# A nanobody against an Rrf2 family regulator

Target, an Rrf2 family transcriptional regulator (possibly a single domain) from unclassified Elusimicrobiota: MQIPDIQIVGLTAPIRHALQGLAALAARPDLCLGAKRVARRLRLPEDALSKCFQRLAAGGIIESRRGPGGGYRLVRAPKSVSLAEVACALESGGSRAGRCVLQDRPCRGEEHCVLHHAASMADARMKEALARLTLADLACGPRSRPRADGRRPGPSPRRFR

Starting nanobody: DVQLVESGGGLVQPGGSLRLSCAASGRSISGYAMGWFRQAPGKAREFVVAINEYGQSLDAVSLEGRFTISRDNAKNTVYLQINSLRPEDTAVYYCASVRALWGYIPDEEDEFDYWGQGTLVTVSS

Computed backbone of the complex, before any changes:
Amino acid sequence: MQIPDIQIVGLTAPIRHALQGLAALAARPDLCLGAKRVARRLRLPEDALSKCFQRLAAGGIIESRRGPGGGYRLVRAPKSVSLAEVACALESGGSRAGRCVLQDRPCRGEEHCVLHHAASMADARMKEALARLTLADLACGPRSRPRADGRRPGPSPRRFR
Amino acid sequence: DVQLVESGGGLVQPGGSLRLSCAASGRSISGYAMGWFRQAPGKAREFVVAINEYGQSLDAVSLEGRFTISRDNAKNTVYLQINSLRPEDTAVYYCASVRALWGYIPDEEDEFDYWGQGTLVTVSS
């Protein structure tokens, strides 16, 4: 018997919005972008994205700039910012850790929740991925590798890096 | 690399409608955001409308919703529907593309990497 594909692990709306906004900033780290403009281009609620950017700025992930051409930009190079750091900056507003996947309330312990171990293992795998991935990875879009150009590569000269 | 070729330009009467096509080759547009820009004689190239990989679009507010973008990934083609044409819509229209970025809809010239040669639309005065 084959178990159907079930999406058990997901990101909360604040984290999804923050990561989409940060991808836009990371794609153009040389620009300052206003939260309203980014929200419009992502079709996200302006107030939700502005709140995310304020929390990210307080967490030192992005900085605001005043005046003409102002907005937000990354403090560090995209490759030096892990997705775990982003999640930590957003967790200051609340945590959903330890919640039962069936009842959406705090788990009463492993012995009271038959799904607790499986949910914990999935959460651990997600945390490991967030620690490994960076904003540079996110700035490449949905693809994991930006090198595909649709042509078969010919023989390449040897190169030193 | 994706290559883009626009077509469908020509001479039209004010108040008329026109549909431009942008045929892509080299790569599937399914992984790309696509856009239309235009350049009137003696002016800078300006944003018209763009569409993300999910089919959501964003148009220039000054154009009052007269320009509609659509995509047909199976035909590897993007369209621009222009309605209620005015003499000031006379311009060379360019198709552009950039890799998809989680639904982000780019609207600046420097955010697009690949460009077509353009197709001329002339609206008689």

## The site

The site combined the target's helical residues around Gln20–Ala27, Arg37–Leu42 and Leu138–Cys140 with neighbouring loops, offering small nonpolar residues alongside many arginines. The nanobody approached it through CDR2 and CDR3. Numbering runs sequentially along each chain and follows no antibody scheme.

All structures and effects described here were predicted by a model, and none was tested experimentally. Each mutant was compared with the parent sequence, meaning the best design at that point.

## The charged side of CDR3

The first mutant combined R27H, Q56E and D107Y. In the binder, Arg27 had no stable contact, Gln56 lay against target Arg43, and Asp107 formed salt bridges with target Arg37 and Arg41. Predicted affinity dropped sharply, and the substitutions were discarded. The complex could not be modelled reliably. Removing a carboxylate from among arginines was a plausible cause, but its effect was not isolated.

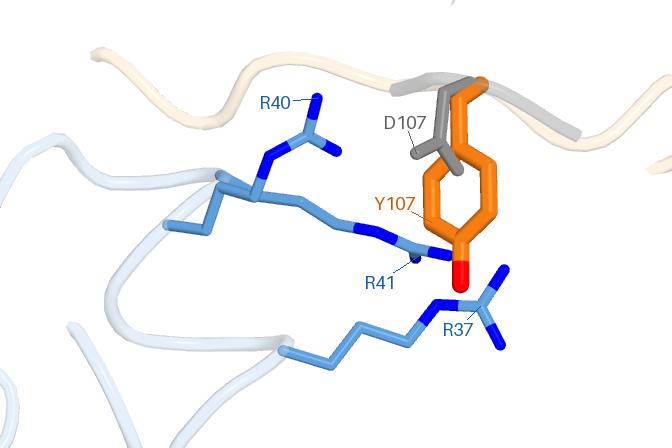
D107Y overlaid on the parent pose near target Arg37, Arg40 and Arg41, with the old side chain gray, the new one orange and target residues blue. These views use one predicted model apiece and draw its polar contacts as dashes; the text counts only contacts that most of the models share.

E111Y replaced a binder glutamate that paired with target Arg41. The mutant was predicted to hold the target more tightly and became the parent sequence. In a shifted pose, Tyr111 hydrogen-bonded to the backbone of target Ala24 and packed against Ala27 and Arg28. Other binder carboxylates already served Arg41, so trading this one for a ring that covered more surface probably paid off.

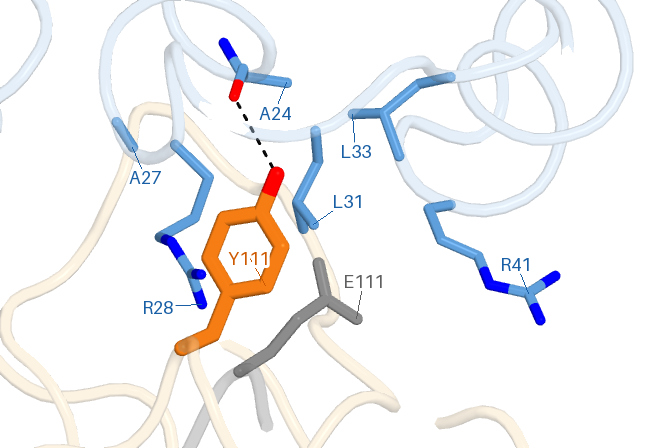
E111Y among target Ala24, Ala27, Arg28 and Arg41.

D107E lengthened the binder side chain that bridged to target Arg37 and Arg41. The predicted outcome was a gain, and the substitution was carried forward. The pose adjusted, Glu107 added a salt bridge to target Arg40, and binder Leu58 regained its packing on that arginine. The extra methylene probably helped the charge reach across the cluster.

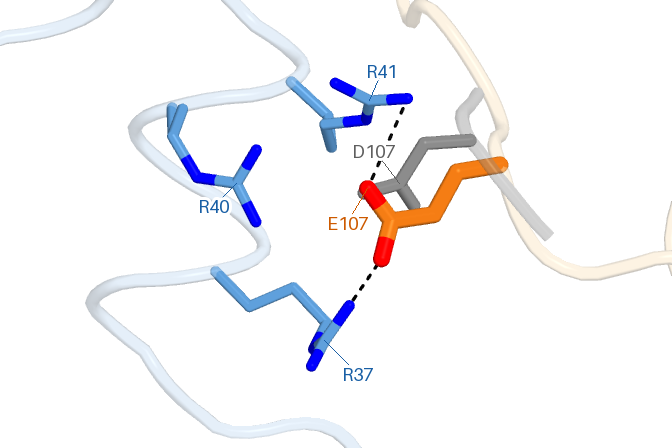
D107E with target Arg37, Arg40 and Arg41.

## Around target Leu138–Arg145, and the CDR2 edge

S30D and R99K changed two peripheral binder residues: Ser30 grazed target Arg143, while Arg99 brushed Cys140, Ser144 and Arg145. The predicted binding outlook was negative, and neither was kept. Asp30 found no lasting partner, and Lys99 only skimmed Ser144. Such faint contacts did not explain the decline.

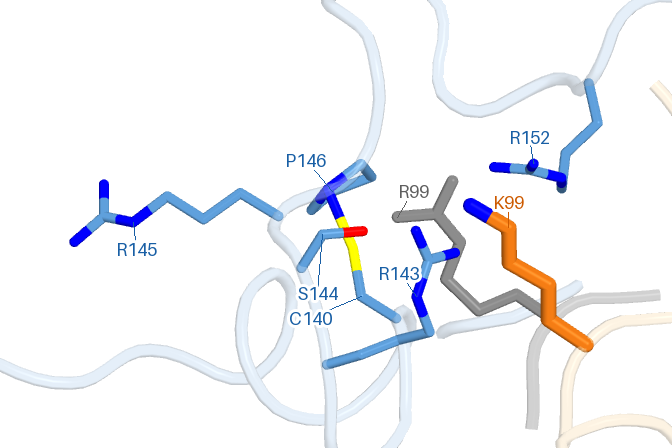
R99K near target Cys140, Arg143, Ser144 and Arg145.

S57W, W102Y and E107D were made together. Binder Ser57 lay at the fringe of target Arg43, and Glu107 bridged to Arg37, Arg40 and Arg41. Binder Trp102 packed on target Leu138, Gly141 and Pro142 and hydrogen-bonded to the Leu138 backbone. In the model, the combination seemed to disfavor complex formation, and it was dropped. Trp57 stayed marginal, Asp107 lost Arg40, and Tyr102 kept Leu138 but exchanged Gly141 and Pro142 for Ala23. Either loss could have contributed.

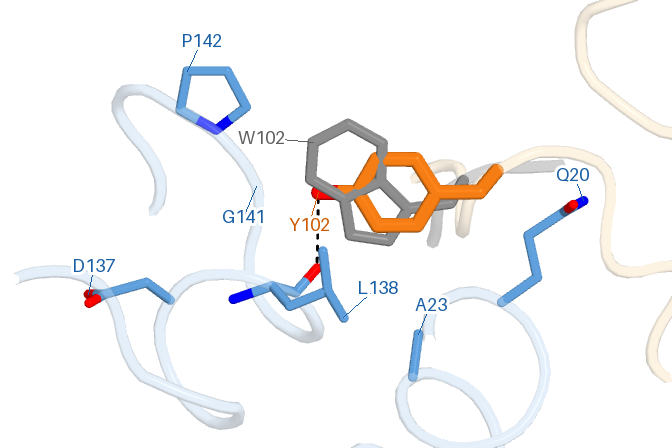
W102Y among target Gln20, Ala23, Leu138, Gly141 and Pro142.

W102Y was then made alone, at the same position against target Leu138, Gly141 and Pro142. It disfavored predicted binding and was not kept. In a shifted pose, Tyr102 still bonded to the Leu138 backbone, packed on Ala23 and made a backbone hydrogen bond to Gln20. The smaller ring no longer covered Gly141 and Pro142, which may have been the cost.

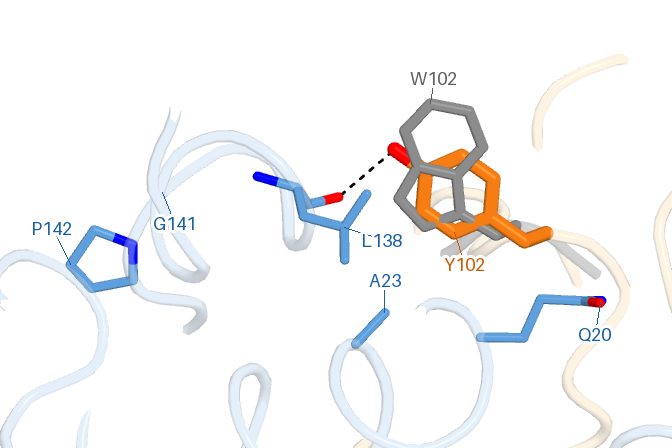
W102Y with target Ala23, Leu138, Gly141 and Pro142.

S57W was next paired with F112Y. Binder Ser57 had only grazed target Arg43, and Phe112 had no regular partner. Predicted affinity went up, and both substitutions entered the parent sequence. Neither new side chain made appreciable contact. Elsewhere, the backbone of binder Asp59 bonded to target Arg40 and binder Tyr104 recovered a hydrogen bond to Arg41, while Glu107 lost Arg37. The benefit was probably indirect and could not be assigned to either substitution.

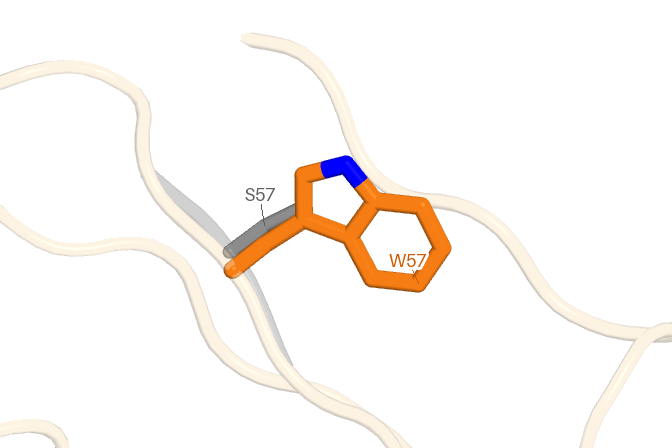
S57W, with no target residue near enough to be drawn.

W102Y was repeated in this background, where binder Trp102 packed as before and also bonded through its backbone to target Gln20. The mutant was expected to hold on about as tightly as the parent sequence, which was retained. Tyr102 preserved the hydrogen bonds and again swapped Gly141 and Pro142 for Ala23 as the pose moved. The contacts did not show why the swap was tolerated here.

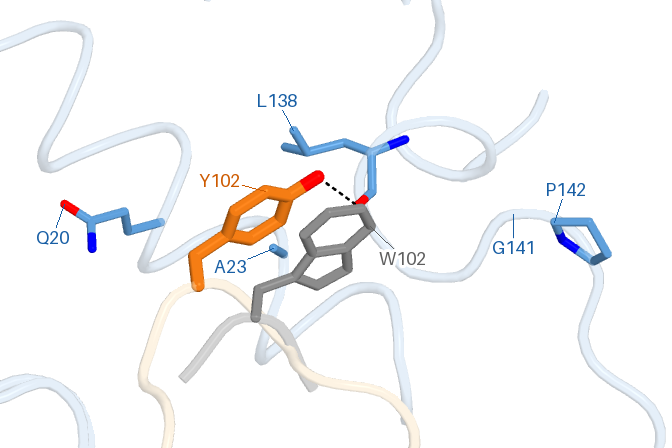
W102Y beside target Gln20, Ala23, Leu138, Gly141 and Pro142.

Y54F, Q56L and E107D formed the next mutant. Binder Tyr54 had no consistent contact, Gln56 rested on target Arg43, and Glu107 paired with Arg40 and Arg41. The computed result was a gain, and all three were carried forward. Phe54 remained uninvolved, Leu56 packed on Arg43, and Asp107 kept both salt bridges. The pose shifted, and binder Tyr111 gained a hydrogen bond to target Arg41. Leucine may have suited the aliphatic stem of Arg43, though this was not isolated. Aspartate's ability to reach Arg40 here suggested that the preferred length at 107 depended on the pose.

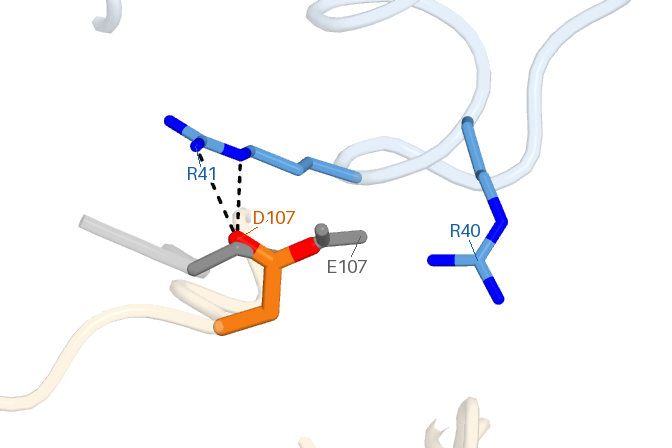
E107D with target Arg40 and Arg41.

W102Y was tested on the updated parent sequence, in which Trp102 still spanned target Leu138, Gly141 and Pro142. The predicted outlook was strongly negative, and tryptophan stayed. Tyr102 made its familiar contacts, but the pose moved and binder Tyr104, Glu108 and Tyr111 lost their polar links to target Arg41. Binder framework residues Gln39 and Tyr94 met target Pro157 and Pro155, respectively. The cost of the smaller ring apparently depended on how well the rest of the interface stayed in place.

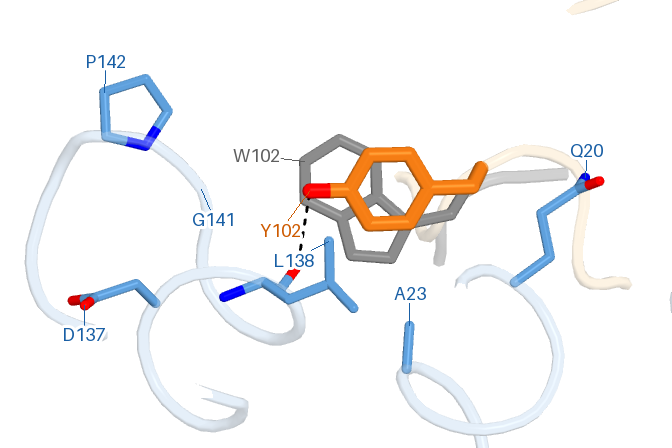
W102Y near target Gln20, Ala23, Leu138, Gly141 and Pro142.

## Along target Arg40–Arg43

D59E, I105F and Y114F were introduced together. Binder Asp59 bonded through its backbone to target Arg40, Ile105 shared a backbone-to-backbone hydrogen bond with Arg41, and Tyr114 had no steady contact. The set seemed to strongly disfavor complex formation in the model and was rejected. No dependable pose emerged. Side chains can disturb backbone pairing by crowding or reshaping a loop, but the responsible substitution remained unknown.

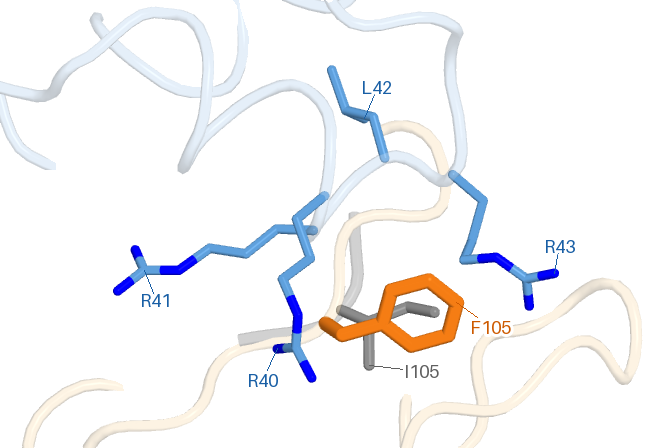
I105F overlaid on the parent pose beside target Arg40, Arg41, Leu42 and Arg43.

L56F enlarged the binder residue lying on target Arg43. It disfavored predicted binding, so leucine was retained. Phe56 still packed on Arg43, binder Ile105 joined it there, and Asp107 regained a salt bridge to target Arg37. These added contacts did not account for the poorer result.

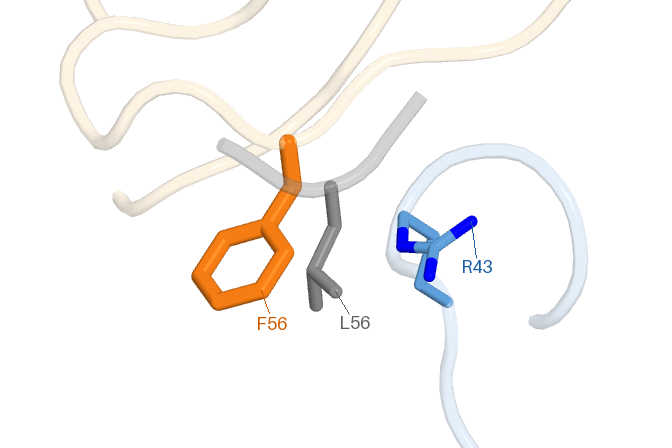
L56F against target Arg43.

Y104H altered the binder residue that packed on target Ala24, Arg41 and Leu42 and hydrogen-bonded to Arg41. Predicted affinity fell steeply, and the substitution was discarded. The mutant could not be placed with confidence. Histidine is smaller and more polar, and probably could not cover the nonpolar surface while reaching the arginine.

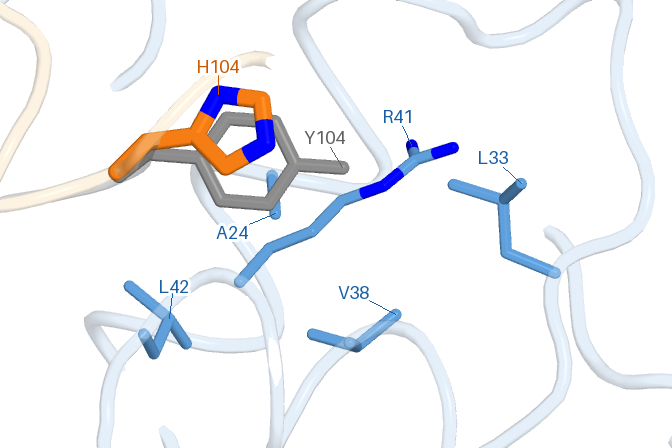
Y104H overlaid on the parent pose among target Ala24, Val38, Arg41 and Leu42.

## The CDR3 loop and its CDR2 neighbours

D59K and A100Y changed binder Asp59, whose backbone bonded to target Arg40, and Ala100, which packed on target Pro142. The mutant was predicted to hold on far more loosely and was set aside. Lys59 only brushed Arg40, and Tyr100 only brushed Cys140. In the altered pose, binder Leu101 lost target Ala23, Trp102 lost Gly141 and Pro142, and the framework contacted target Phe160. Repulsion near the arginines, crowding at position 100, or both could have been responsible.

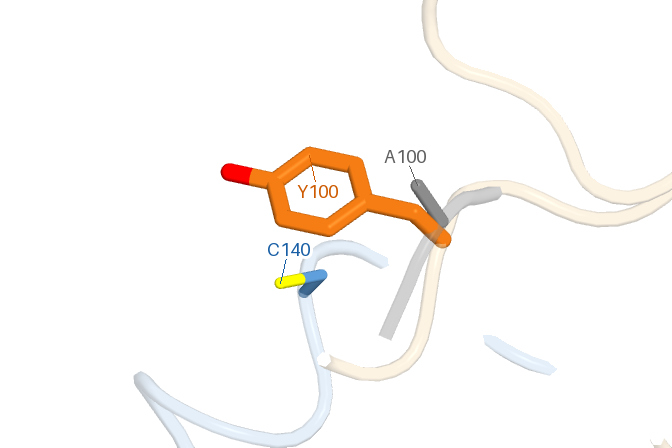
A100Y near target Cys140, with the parent binder overlaid on the new pose.

W102L put an aliphatic side chain in place of the binder indole that covered target Leu138, Gly141 and Pro142. The predicted outcome was a large loss, and it was not kept. Leu102 packed on target Leu19, Gln20, Ala23 and Leu138, but missed Gly141 and Pro142 and made no hydrogen bond to the Leu138 backbone. The pose shifted, and polar links to target Arg41 were lost too. Leucine probably lacked both the reach and the hydrogen-bond donor that suited this spot.

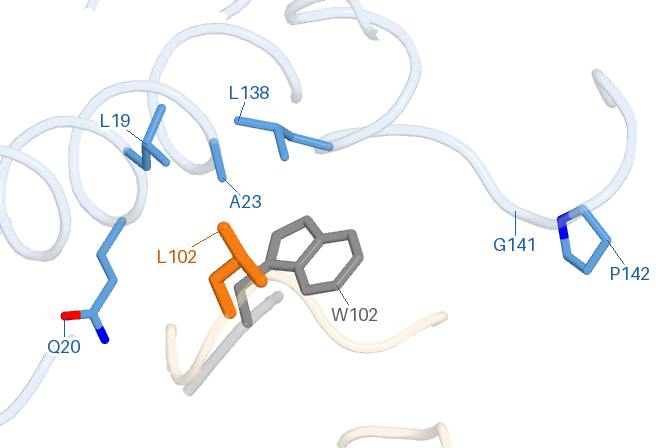
W102L among target Leu19, Gln20, Ala23, Leu138, Gly141 and Pro142.

L58I and E108Q affected binder Leu58, which packed on target Arg40 and Arg41, and Glu108, which formed a salt bridge with Arg41. The predicted outlook was very poor, and both were dropped. No trustworthy pose was obtained. Although the changes looked conservative, one moved a branch point and the other removed a charge, and either might have unsettled the grip on Arg41.

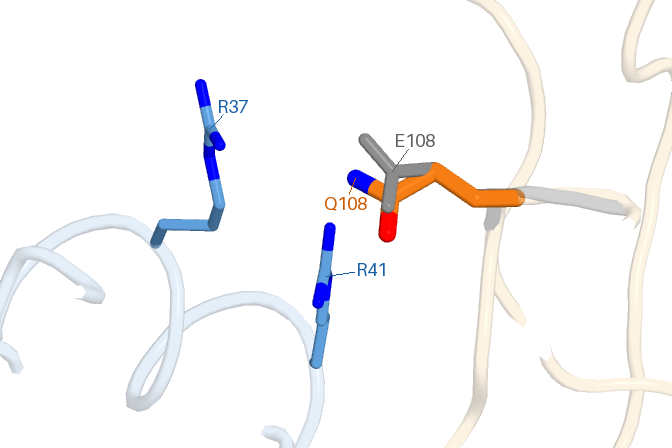
E108Q overlaid on the parent pose near target Arg37 and Arg41.

L101P and Y104R replaced binder Leu101, which lay on target Ala23 and Ala139, and Tyr104, which lay against Ala24, Arg41 and Leu42. The pair seemed to strongly disfavor the modelled complex and was rejected. The binding geometry was left uncertain. Proline could have distorted the loop, and arginine would have brought a like charge close to target Arg41, but the effects were not separated.

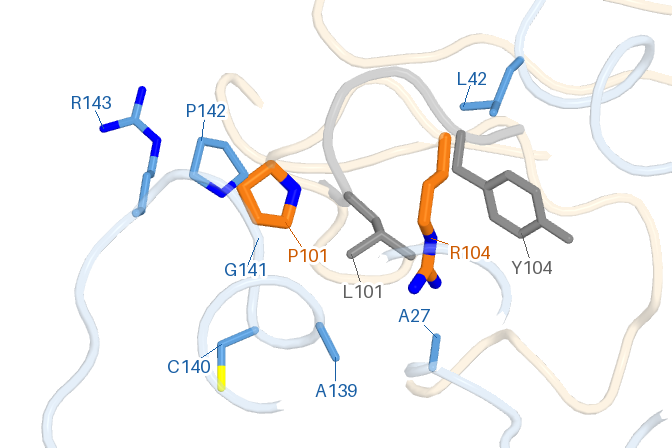
Y104R and L101P overlaid on the parent pose near target Ala27, Leu42, Ala139 and Pro142.

Y104L exchanged the binder tyrosine on target Ala24, Arg41 and Leu42 for a purely nonpolar residue. It strongly disfavored predicted binding, and tyrosine stayed. Leu104 still packed on Arg41 and Leu42 but lost Ala24 and the hydrogen bond, and binder Leu101 slipped off target Ala23. Together with the histidine result, this suggested that the position needed both tyrosine's broad ring and its reach to Arg41.

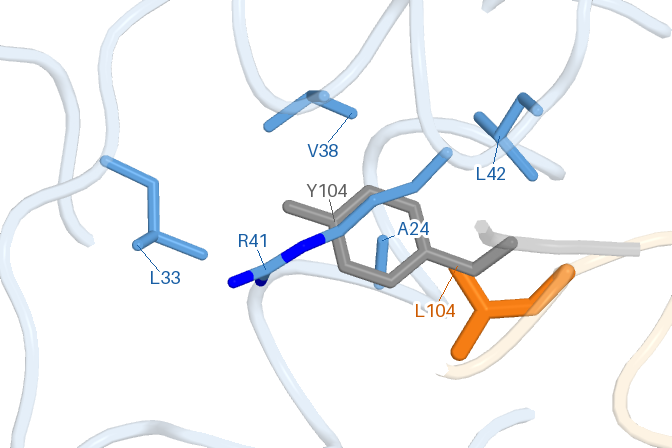
Y104L among target Ala24, Val38, Arg41 and Leu42.

## The interface as a whole

The best design carried Y54F, Q56L, S57W, E111Y and F112Y, with position 107 back at aspartate. It was predicted to bind far better than the starting nanobody, and its interface was modelled with confidence. In that model, binder Trp57 also made a backbone hydrogen bond to target Arg43.

Best design: DVQLVESGGGLVQPGGSLRLSCAASGRSISGYAMGWFRQAPGKAREFVVAINEFGLWLDAVSLEGRFTISRDNAKNTVYLQINSLRPEDTAVYYCASVRALWGYIPDEEDYYDYWGQGTLVTVSS

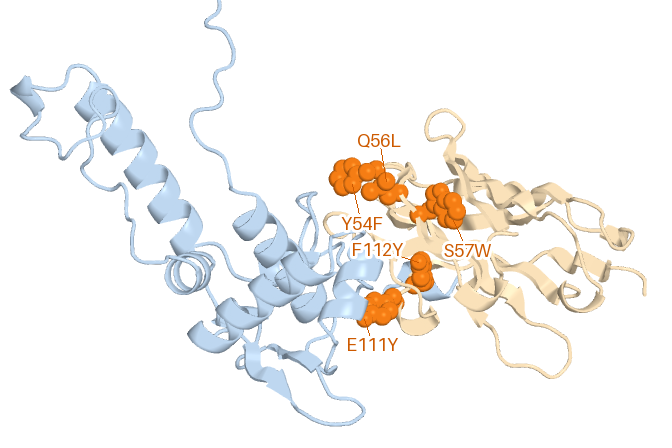
The whole complex, with the target pale blue, the binder pale orange and side chains that differ from the start as orange spheres.

The predictions favored an aromatic CDR3 with acidic residues beside it. Tryptophan was the most dependable choice at binder position 102, spanning target Leu138, Gly141 and Pro142; tyrosine at best matched it. Position 104 called for tyrosine against target Ala24, Arg41 and Leu42. At 111, tyrosine packing on target Arg28 was preferred to another carboxylate.

Target Arg41 was the hub of the modelled interface, engaging binder Leu58, Tyr104, the Ile105 backbone, Asp107, Glu108 and Tyr111. The favored designs kept either acid at 107, glutamate at 108, a small residue at 100 and leucine at 101, although the evidence against alternatives came from combined substitutions. At 56, leucine fared better than phenylalanine against target Arg43.

The predictions argued against smaller side chains at 102 and 104. More tentatively, they argued against removing the acids at 107 and 108, adding positive charge near the target's arginines, or adding bulk at 100 and 105.